Mutating a minibinder against a SnoaL-like domain-containing protein

The binder covers a stretch of this SnoaL-like domain-containing protein where an arginine-bearing loop and a helix carrying an aspartate lie beside a largely hydrophobic patch. The structures and binding effects described here, however believable, are all computed and not measured.

Target sequence: MGDALKDTRAAVEAYLAALNAHDADAVAACVAEDFVNEHTSSLGRSRSGRAEYRAALTGFLEDFGDLHYLPERFLVDGESAAVPYVMTFRMRSAGDRPVRVRGVFVFTVAHGLITRRTDYWDSGEVQRQLA

Starting binder, 66 residues: KIKLSPKEKRELIKREARKVMKRMIEGYDSSDADDMSDEELAAKLTDGQYMMLQIRMQRLQRQLAQ

Here is the predicted structure of the unmutated complex.
């Protein structure tokens, strides 16, 4: 059991806890200044830089009501982690309709901060549920 | 069923996307929104609004492909 594995997992757990607390400042504190948030679906909008990411978080947390990420596994290798998850939320702009989608976050961590998140999510399910 | 060229389909989608974005940014003077580029309009959207826009545009794309 290496210290790098514990540090990587701890950074990712803190980030997910901040998201589940709907605490935009705490979320931004978990990422590096040059953080890249990448979505693999055209339904998502990628962001570059902590400042840009933080600026977008307020609207995101307002739109996605009752947001919750349930991590199913933590697959950690050095400074990288893959976290399959279940995301649930209520889409405020669509009459608080409940949505449940599965995906995988892939993280890169350096110096206790997340430098990259790539979100491989099942956006077709979101489209079907919000149709 | 209307047959549009690929260029005409892209232009229709762009025009419809612009209309939807203007509606989503309620509270702005419509005159100001008319002067904004598509990029400026998109920058005003929250990530949730962006997602809903894309869902709507992808539905339109599928309809035009039929």
């Amino acid at each position: 059991m290496g210290d790098a594995l514990k540090d990587t997992r701890a950074a990712v757990e803190a980030y997910l806890a901040a998201l589940n607390a709907h605490d935009a400042d705490a979320v931004a504190a978990c990422v590096a200044e040059d953080f890249v948030n990448e979505h693999t679906s055209s339904l998502g909008r990628s962001r570059s830089g902590r400042a840009e990411y933080r600026a977008a978080l307020t609207g995101f947390l307002e739109d996605f009501g009752d947001l919750h990420y349930l991590p199913e596994r933590f697959l950690v290798d050095g400074e990288s982690a893959a976290v399959p998850y279940v995301m649930t939320f209520r889409m405020r702009s669509a009459g608080d309709r409940p949505v449940r989608v599965r995906g995988v976050f892939v993280f890169t961590v350096a110096h206790g901060l997340i430098t990259r998140r790539t979100d491989y999510w099942d956006s077709g399910e979101v489209q079907r549920q919000l149709a | 069923k209307i047959k549009l060229s690929p260029k005409e389909k892209r232009e229709l989608i762009k025009r419809e996307a612009r209309k939807v974005m203007k509606r989503m940014i309620e509270g702005y003077d419509s005159s100001d929104a008319d002067d904004m580029s598509d990029e400026e309009l998109a920058a005003k959207l929250t990530d949730g609004q962006y997602m809903m826009l894309q869902i709507r545009m992808q539905r339109l794309q599928r309809q035009l492909a039929q």

The binder makes contact through the end of its second helix, the following loop and its third helix. Its Ala42, Leu45 and Thr46 form backbone hydrogen bonds with target Arg45, and its Asp47 forms salt bridges with target Arg45 and Arg47. Further along, its Tyr50, Met51, Met52, Gln54 and Ile55 supply the packing.

Each design is compared with the reference, the best binder so far, which at first is the starting one. Mutations are always in the binder, and target residues are marked as such.

1. Before ordering T46R + D47W + G48Y + M51H, should we expect better or worse binding than the reference? Far worse, with no reliable pose predicted. In the reference, Thr46 and Gly48 hydrogen-bond to target Asp63, Asp47 pairs with the target arginines, and Met51 rests against target Phe64, Met91 and Val126. Bulky replacements and the lost negative charge could each disrupt this arrangement.

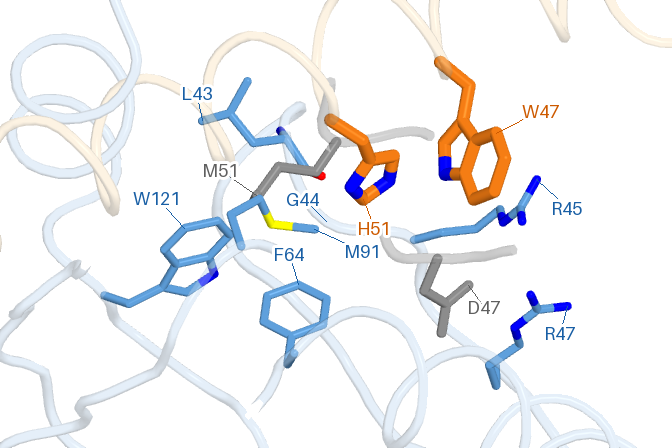
M51H and D47W laid onto the reference pose near target Arg45, Arg47, Phe64 and Met91, with old side chains gray, new ones orange and target residues blue. Throughout, dashed lines are the polar contacts of just the one model drawn; only those that persist from model to model count as bonds in the text.

2. Is A42G + L45R + Y50W + R62E bad news for predicted binding? Yes, very. Positions 42 and 45 keep their backbone bonds, and 62 remains marginal. But Trp50 lies only against target Arg45, where tyrosine also covered target Leu43 and Gly44. Thr46 and Asp47 lose their links to target Arg45, suggesting a poorer fit along that loop.

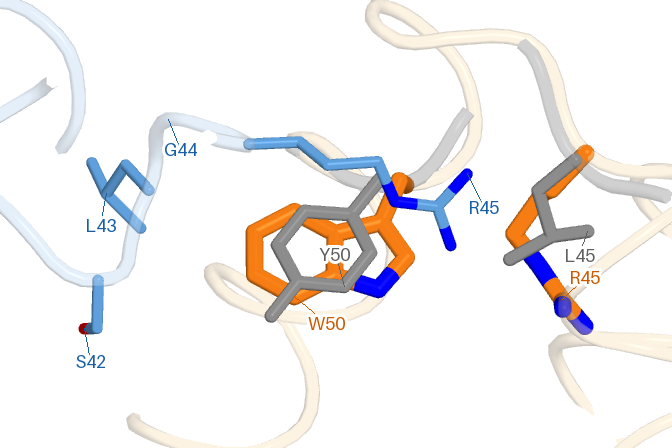
Y50W and L45R beside target Leu43, Gly44 and Arg45.

3. Is Y50Q + Q54V predicted to enhance affinity, reduce it or leave it alone? To reduce it. Val54 still meets target Leu43. Gln50 stays against target Arg45 and bonds to the backbone of target Ser42, but gives up target Leu43 and Gly44. Hydrogen bonds from Thr46 to target Arg45 and from Gln58 to target Ser42 also disappear. The new bond seems a poor exchange for the ring's broad face.

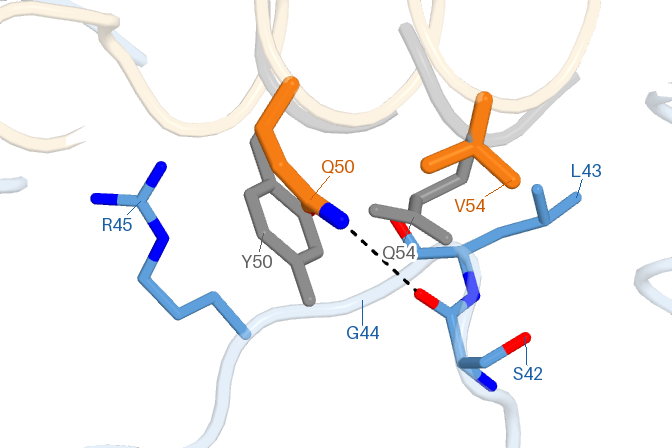
Y50Q and Q54V with target Ser42, Leu43 and Arg45.

4. Relative to the reference, is A43G + Q49K + Y50F + R62M modelled as tighter or looser? Neither; it is about level. Phe50 covers target Leu43, Gly44 and Arg45 just as tyrosine does, so the hydroxyl appears dispensable. The other mutations lie on the fringe of the interface, and the reference stays.

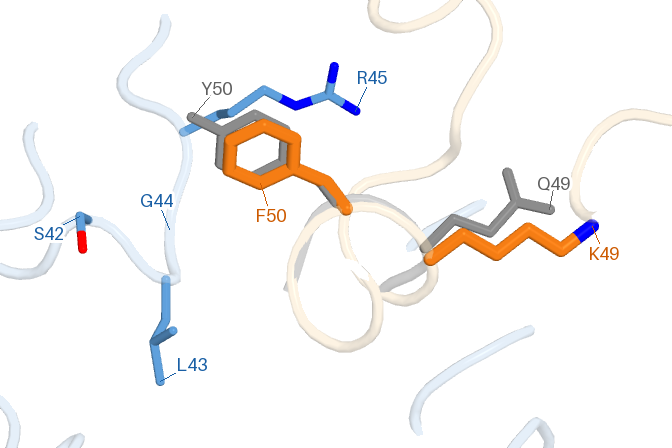
Y50F and Q49K near target Leu43, Gly44 and Arg45.

5. Would an order for G27E + Q58L be expected to bring better or worse binding? About the same. Position 27 has no lasting target contact either way. In the third helix, Leu58 trades glutamine's hydrogen bonds to target Ser42 and Gln127 for packing against target Gln127, so those bonds look replaceable. Neither mutation is kept.

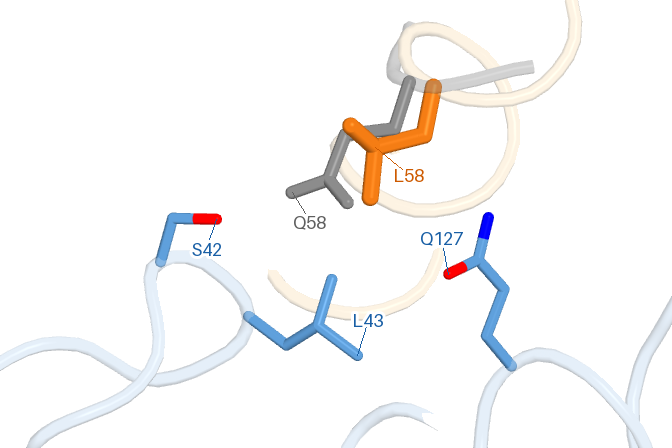
Q58L next to target Ser42 and Gln127.

6. Does L45V + D47N + Y50E + Q58E spell trouble for predicted binding? Yes, serious trouble, and the binder cannot be placed with confidence. Asn47 has a shape like aspartate but no charge for the target arginines, while Glu50 removes the ring from the target loop. Both are plausible causes, although the changes at 45 and 58 may contribute.

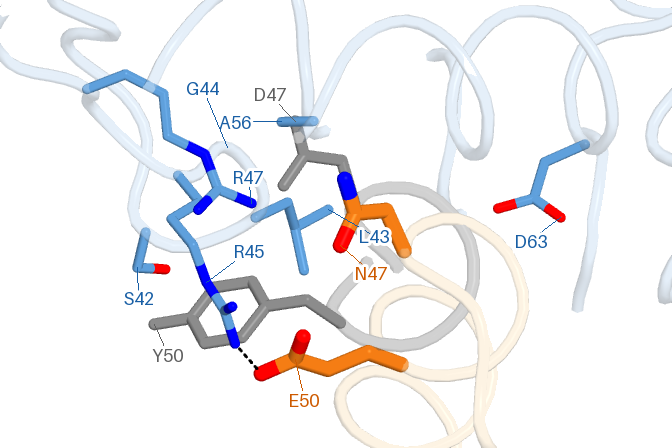
D47N and Y50E with target Leu43, Arg45 and Arg47.

7. How should L45Y + I55T be categorised for predicted affinity? Strongly affinity-reducing, with no dependable pose. In the reference, Ile55 nestles against target Leu43, Gln127 and Leu130, a patch that smaller, more polar threonine probably fills poorly. Tyrosine might also disturb the binder loop at 45, which bonds to target Arg45.

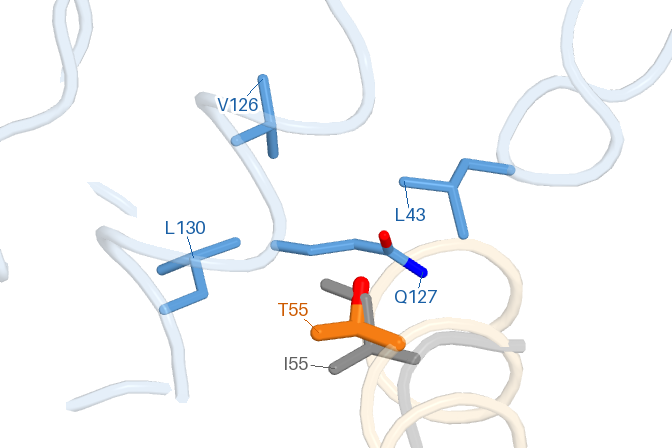
I55T among target Leu43, Val126, Gln127 and Leu130.

8. Is Y28R + Q58N a tighter or a looser binder in the model? Tighter. Position 28, in the first helix, makes no persistent target contact before or after. The shorter Asn58 keeps the hydrogen bond to target Gln127 and drops the one to target Ser42, while Ile55 gains a backbone bond to target Gln127. The third helix may sit more snugly, but neither mutation can be credited alone. This design becomes the reference.

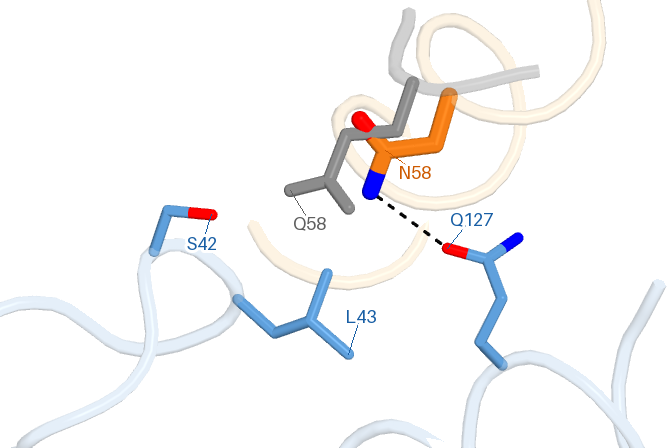
Q58N beside target Ser42 and Gln127.

9. If we order T46L + Y50H + I55Q + N58Q, is binding expected to improve or drop? To drop sharply, and no trustworthy pose emerges. Leu46 lacks a hydroxyl to offer target Asp63, His50 is a smaller, more polar ring, and Gln55 brings an amide to the target's leucines. Gln58 merely restores the starting residue, so the others seem likelier causes.

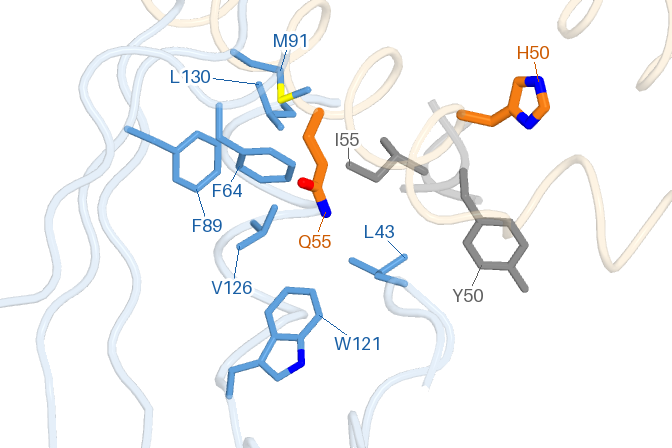
I55Q and Y50H laid onto the reference pose near target Leu43, Val126 and Leu130.

10. Is A42T + R59L unwelcome news for computed binding? No, it is neither good nor bad. Thr42 retains the backbone bond to target Arg45. In the third helix, Leu59 settles against target Ala131, where arginine only grazed target Gln127 and Ala131. The added packing brings this pair no evident gain, and the reference is unchanged.

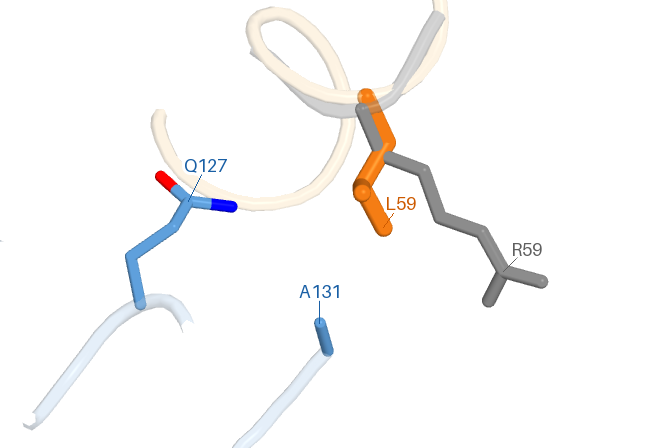
R59L with target Gln127 and Ala131.

11. Which predicted class fits D47L + G48F + Q54I + N58E: enhancing, reducing or neutral? Heavily affinity-reducing, and the binding pose is unresolved. Leu47 cannot form salt bridges, and Phe48 may crowd the spot where glycine approaches target Asp63. The mutations at 54 and 58 also alter residues that meet target Leu43 and Gln127, so the blame cannot be apportioned.

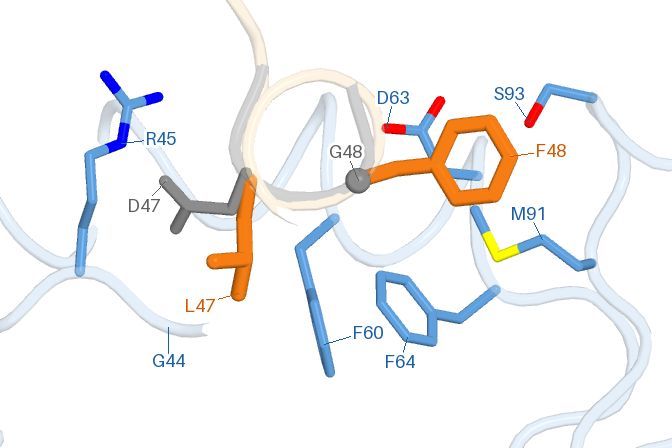
D47L and G48F laid onto the reference pose near target Arg45, Asp63 and Phe64.

12. Against the reference, does L45E + D47Y + Y50F + N58H come out tighter or looser in prediction? Much looser, without a credible pose. Phe50 is tolerated in design 4, which points to the other mutations. Tyr47 removes the charge facing the target arginines, and an acid at 45 evidently does not rescue this combination.

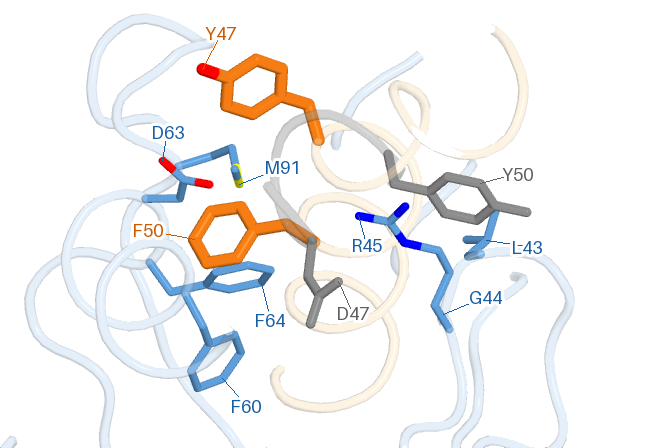
D47Y and Y50F laid onto the reference pose near target Leu43, Arg45 and Asp63.

13. Suppose we order D32N + R56Q: is its predicted binding better or worse? Neither. Position 32, in a loop, and position 56, in the third helix, have no regular contact with the target before or after. Removing these opposite charges appears to matter little, and the reference stands.

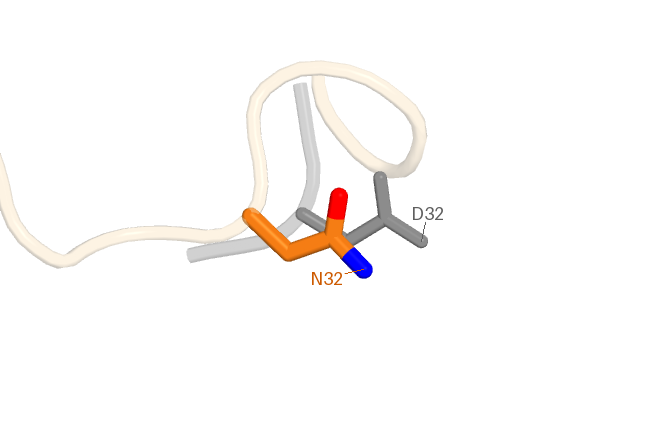
D32N, with no target residue near enough to be drawn.

14. Is L45F + Y50E bad news for the binder's expected affinity? Yes, the loss is large. Glu50 gains a salt bridge with target Arg45 but abandons the ring's packing, and Phe45 loses contact with the target. Ala42 and Thr46 lose their backbone bonds to target Arg45, and Asp47 now only leans against it, while Met51 picks up target Leu43. The new charge pair apparently cannot replace the original network.

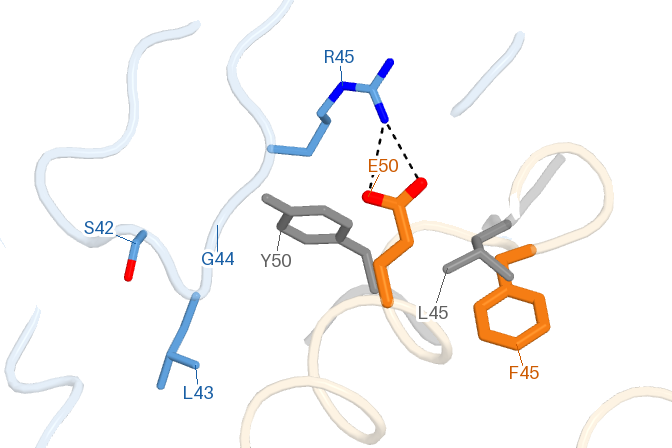
Y50E and L45F by target Leu43, Gly44 and Arg45.

15. Does I55R + R59K count as enhancing, reducing or neutral for predicted affinity? Strongly reducing. Arg55 keeps isoleucine's packing partners and bonds to the backbone of target Gln127 and Leu130, and Gln54 gains a bond to the backbone of target Ser42. Yet Lys59 makes no lasting contact, Thr46 loses its bond to target Arg45, and Asn58 its bond to target Gln127. A long, charged residue at 55 may shift the helix at a cost elsewhere.

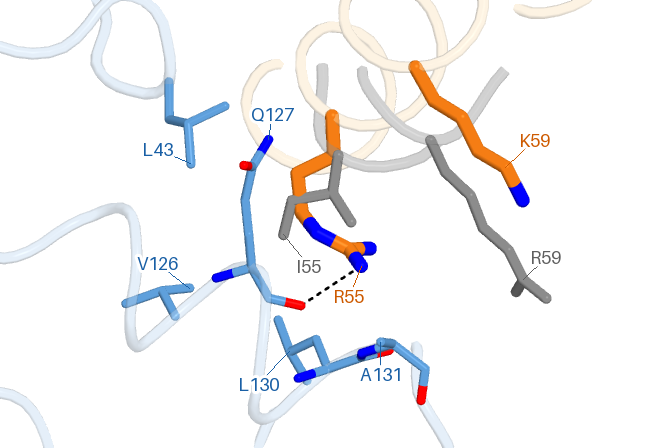
I55R and R59K with target Leu43, Gln127, Leu130 and Ala131.

16. Is G27K + D29G + Q49D + R59L predicted to bind more tightly or more loosely? More tightly. Positions 27 and 29 stay clear of the target, but Arg28 between them now forms a salt bridge with target Asp63, and Leu59 rests on target Ala131. This comes despite Asp49 sitting near the like charge of target Asp63 and Gly48 losing its bond there. Since Leu59 brings no gain in design 10, the new salt bridge is a plausible explanation, though not an isolated one. This design becomes the reference.

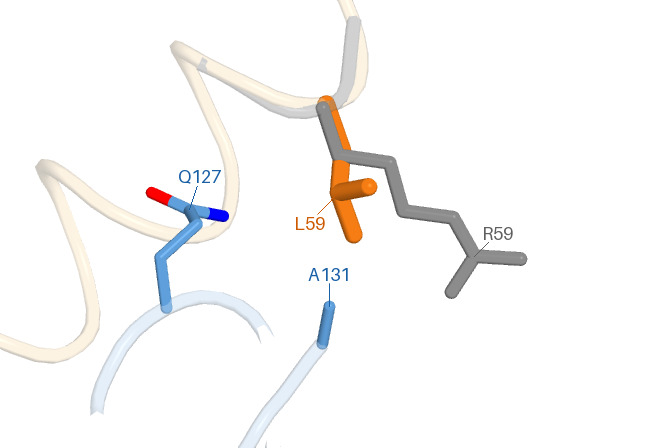
R59L near target Gln127 and Ala131.

17. Weighing an order for L45F + D47L + Y50R + I55S, do we expect better or worse binding? Far worse; the model finds no convincing placement. Leu47 removes an acid and Arg50 adds a positive charge beside the target arginines, which probably repel it. Ser55 offers little to target Leu43 and Leu130, and Phe45 repeats a change from design 14.

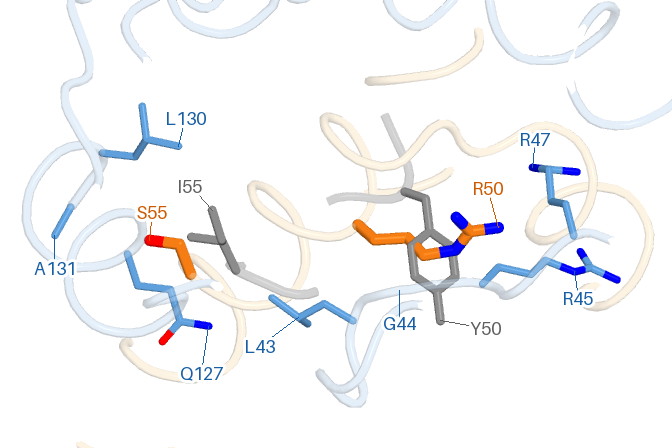
Y50R and I55S with target Leu43, Arg45, Arg47 and Leu130.

18. Does D47E + G48Q + M51A + M52R bode ill for predicted binding? Yes, severely, with no secure pose. Glu47 keeps the charge but lengthens the side chain, and Gln48 adds bulk close to the target. Ala51 probably leaves a gap at target Phe64, Met91 and Val126, while Arg52 puts a charge where methionine meets target Met91 and Leu130. Keeping an acid at 47 is not enough here.

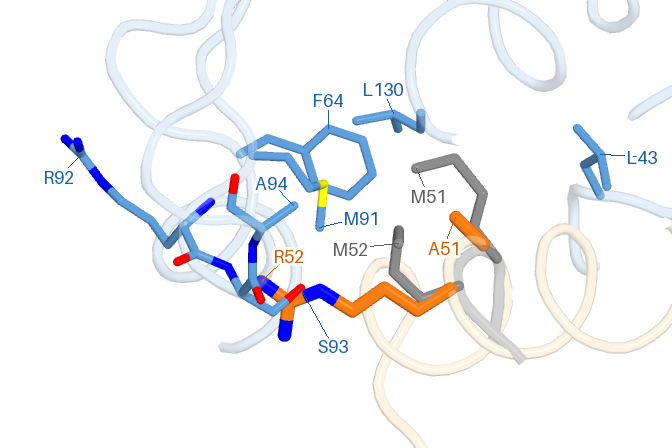
M51A and M52R laid onto the reference pose near target Phe64, Met91 and Leu130.

19. Where does T46N + I55N fall for computed affinity: enhancing, reducing or neutral? It is greatly reducing. Asn46 touches target Gly59 but loses threonine's bonds to target Arg45 and Asp63. Asn55 bonds to target Gln127 while leaving target Leu43 and Leu130. Met51 shifts from target Met91 to target Leu43, Met52 loses target Leu130, and Asn58 loses its hydrogen bond. Both the polar and the hydrophobic parts of the interface seem to loosen.

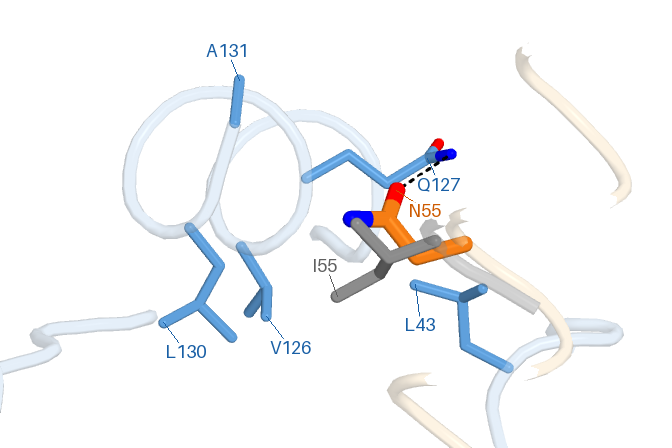
I55N among target Leu43, Gln127 and Leu130.

The best design overall is design 16, which carries G27K + Y28R + D29G + Q49D + Q58N + R59L. It is predicted to bind better than the starting binder, with a confidently modelled interface.

Final binder sequence: KIKLSPKEKRELIKREARKVMKRMIEKRGSSDADDMSDEELAAKLTDGDYMMLQIRMNLLQRQLAQ

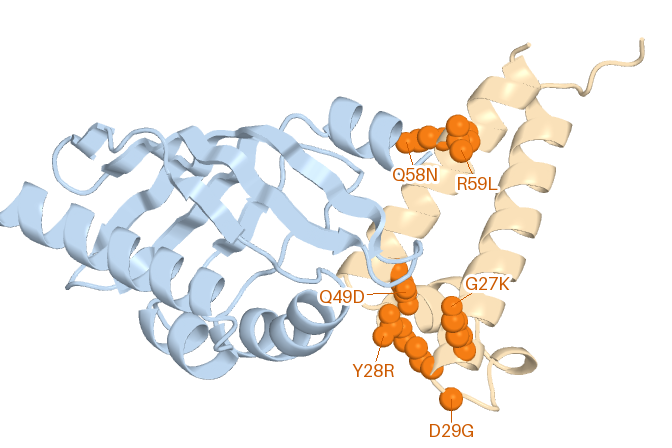
The whole final complex, with the target pale blue, the binder pale orange and side chains that differ from the start as orange spheres.

What does this target want from a binder? Because mutations always come in groups, the preferences at single positions are inferences. At the target's arginine loop, the predictions favor binder Asp47 for salt bridges, Leu45 and Thr46 to preserve the hydrogen-bond network, and a small Gly48 beside them. Position 50 suits tyrosine or phenylalanine, lying across target Leu43, Gly44 and Arg45.

On the hydrophobic patch, the predictions favor binder Met51, Met52 and Ile55 against target Leu43, Phe64, Met91, Val126 and Leu130. The edges are more forgiving. Position 58 accepts asparagine, glutamine or leucine beside target Gln127, Leu59 can cover target Ala131, and Arg28 can reach target Asp63.

The predictions argue against removing the acid at 47, replacing Leu45 or Thr46, enlarging Gly48, and putting polar or charged side chains at 50, 51, 52 or 55. A new hydrogen bond or salt bridge at 50 or 55 does not make up for the contacts lost along with it in any of these models.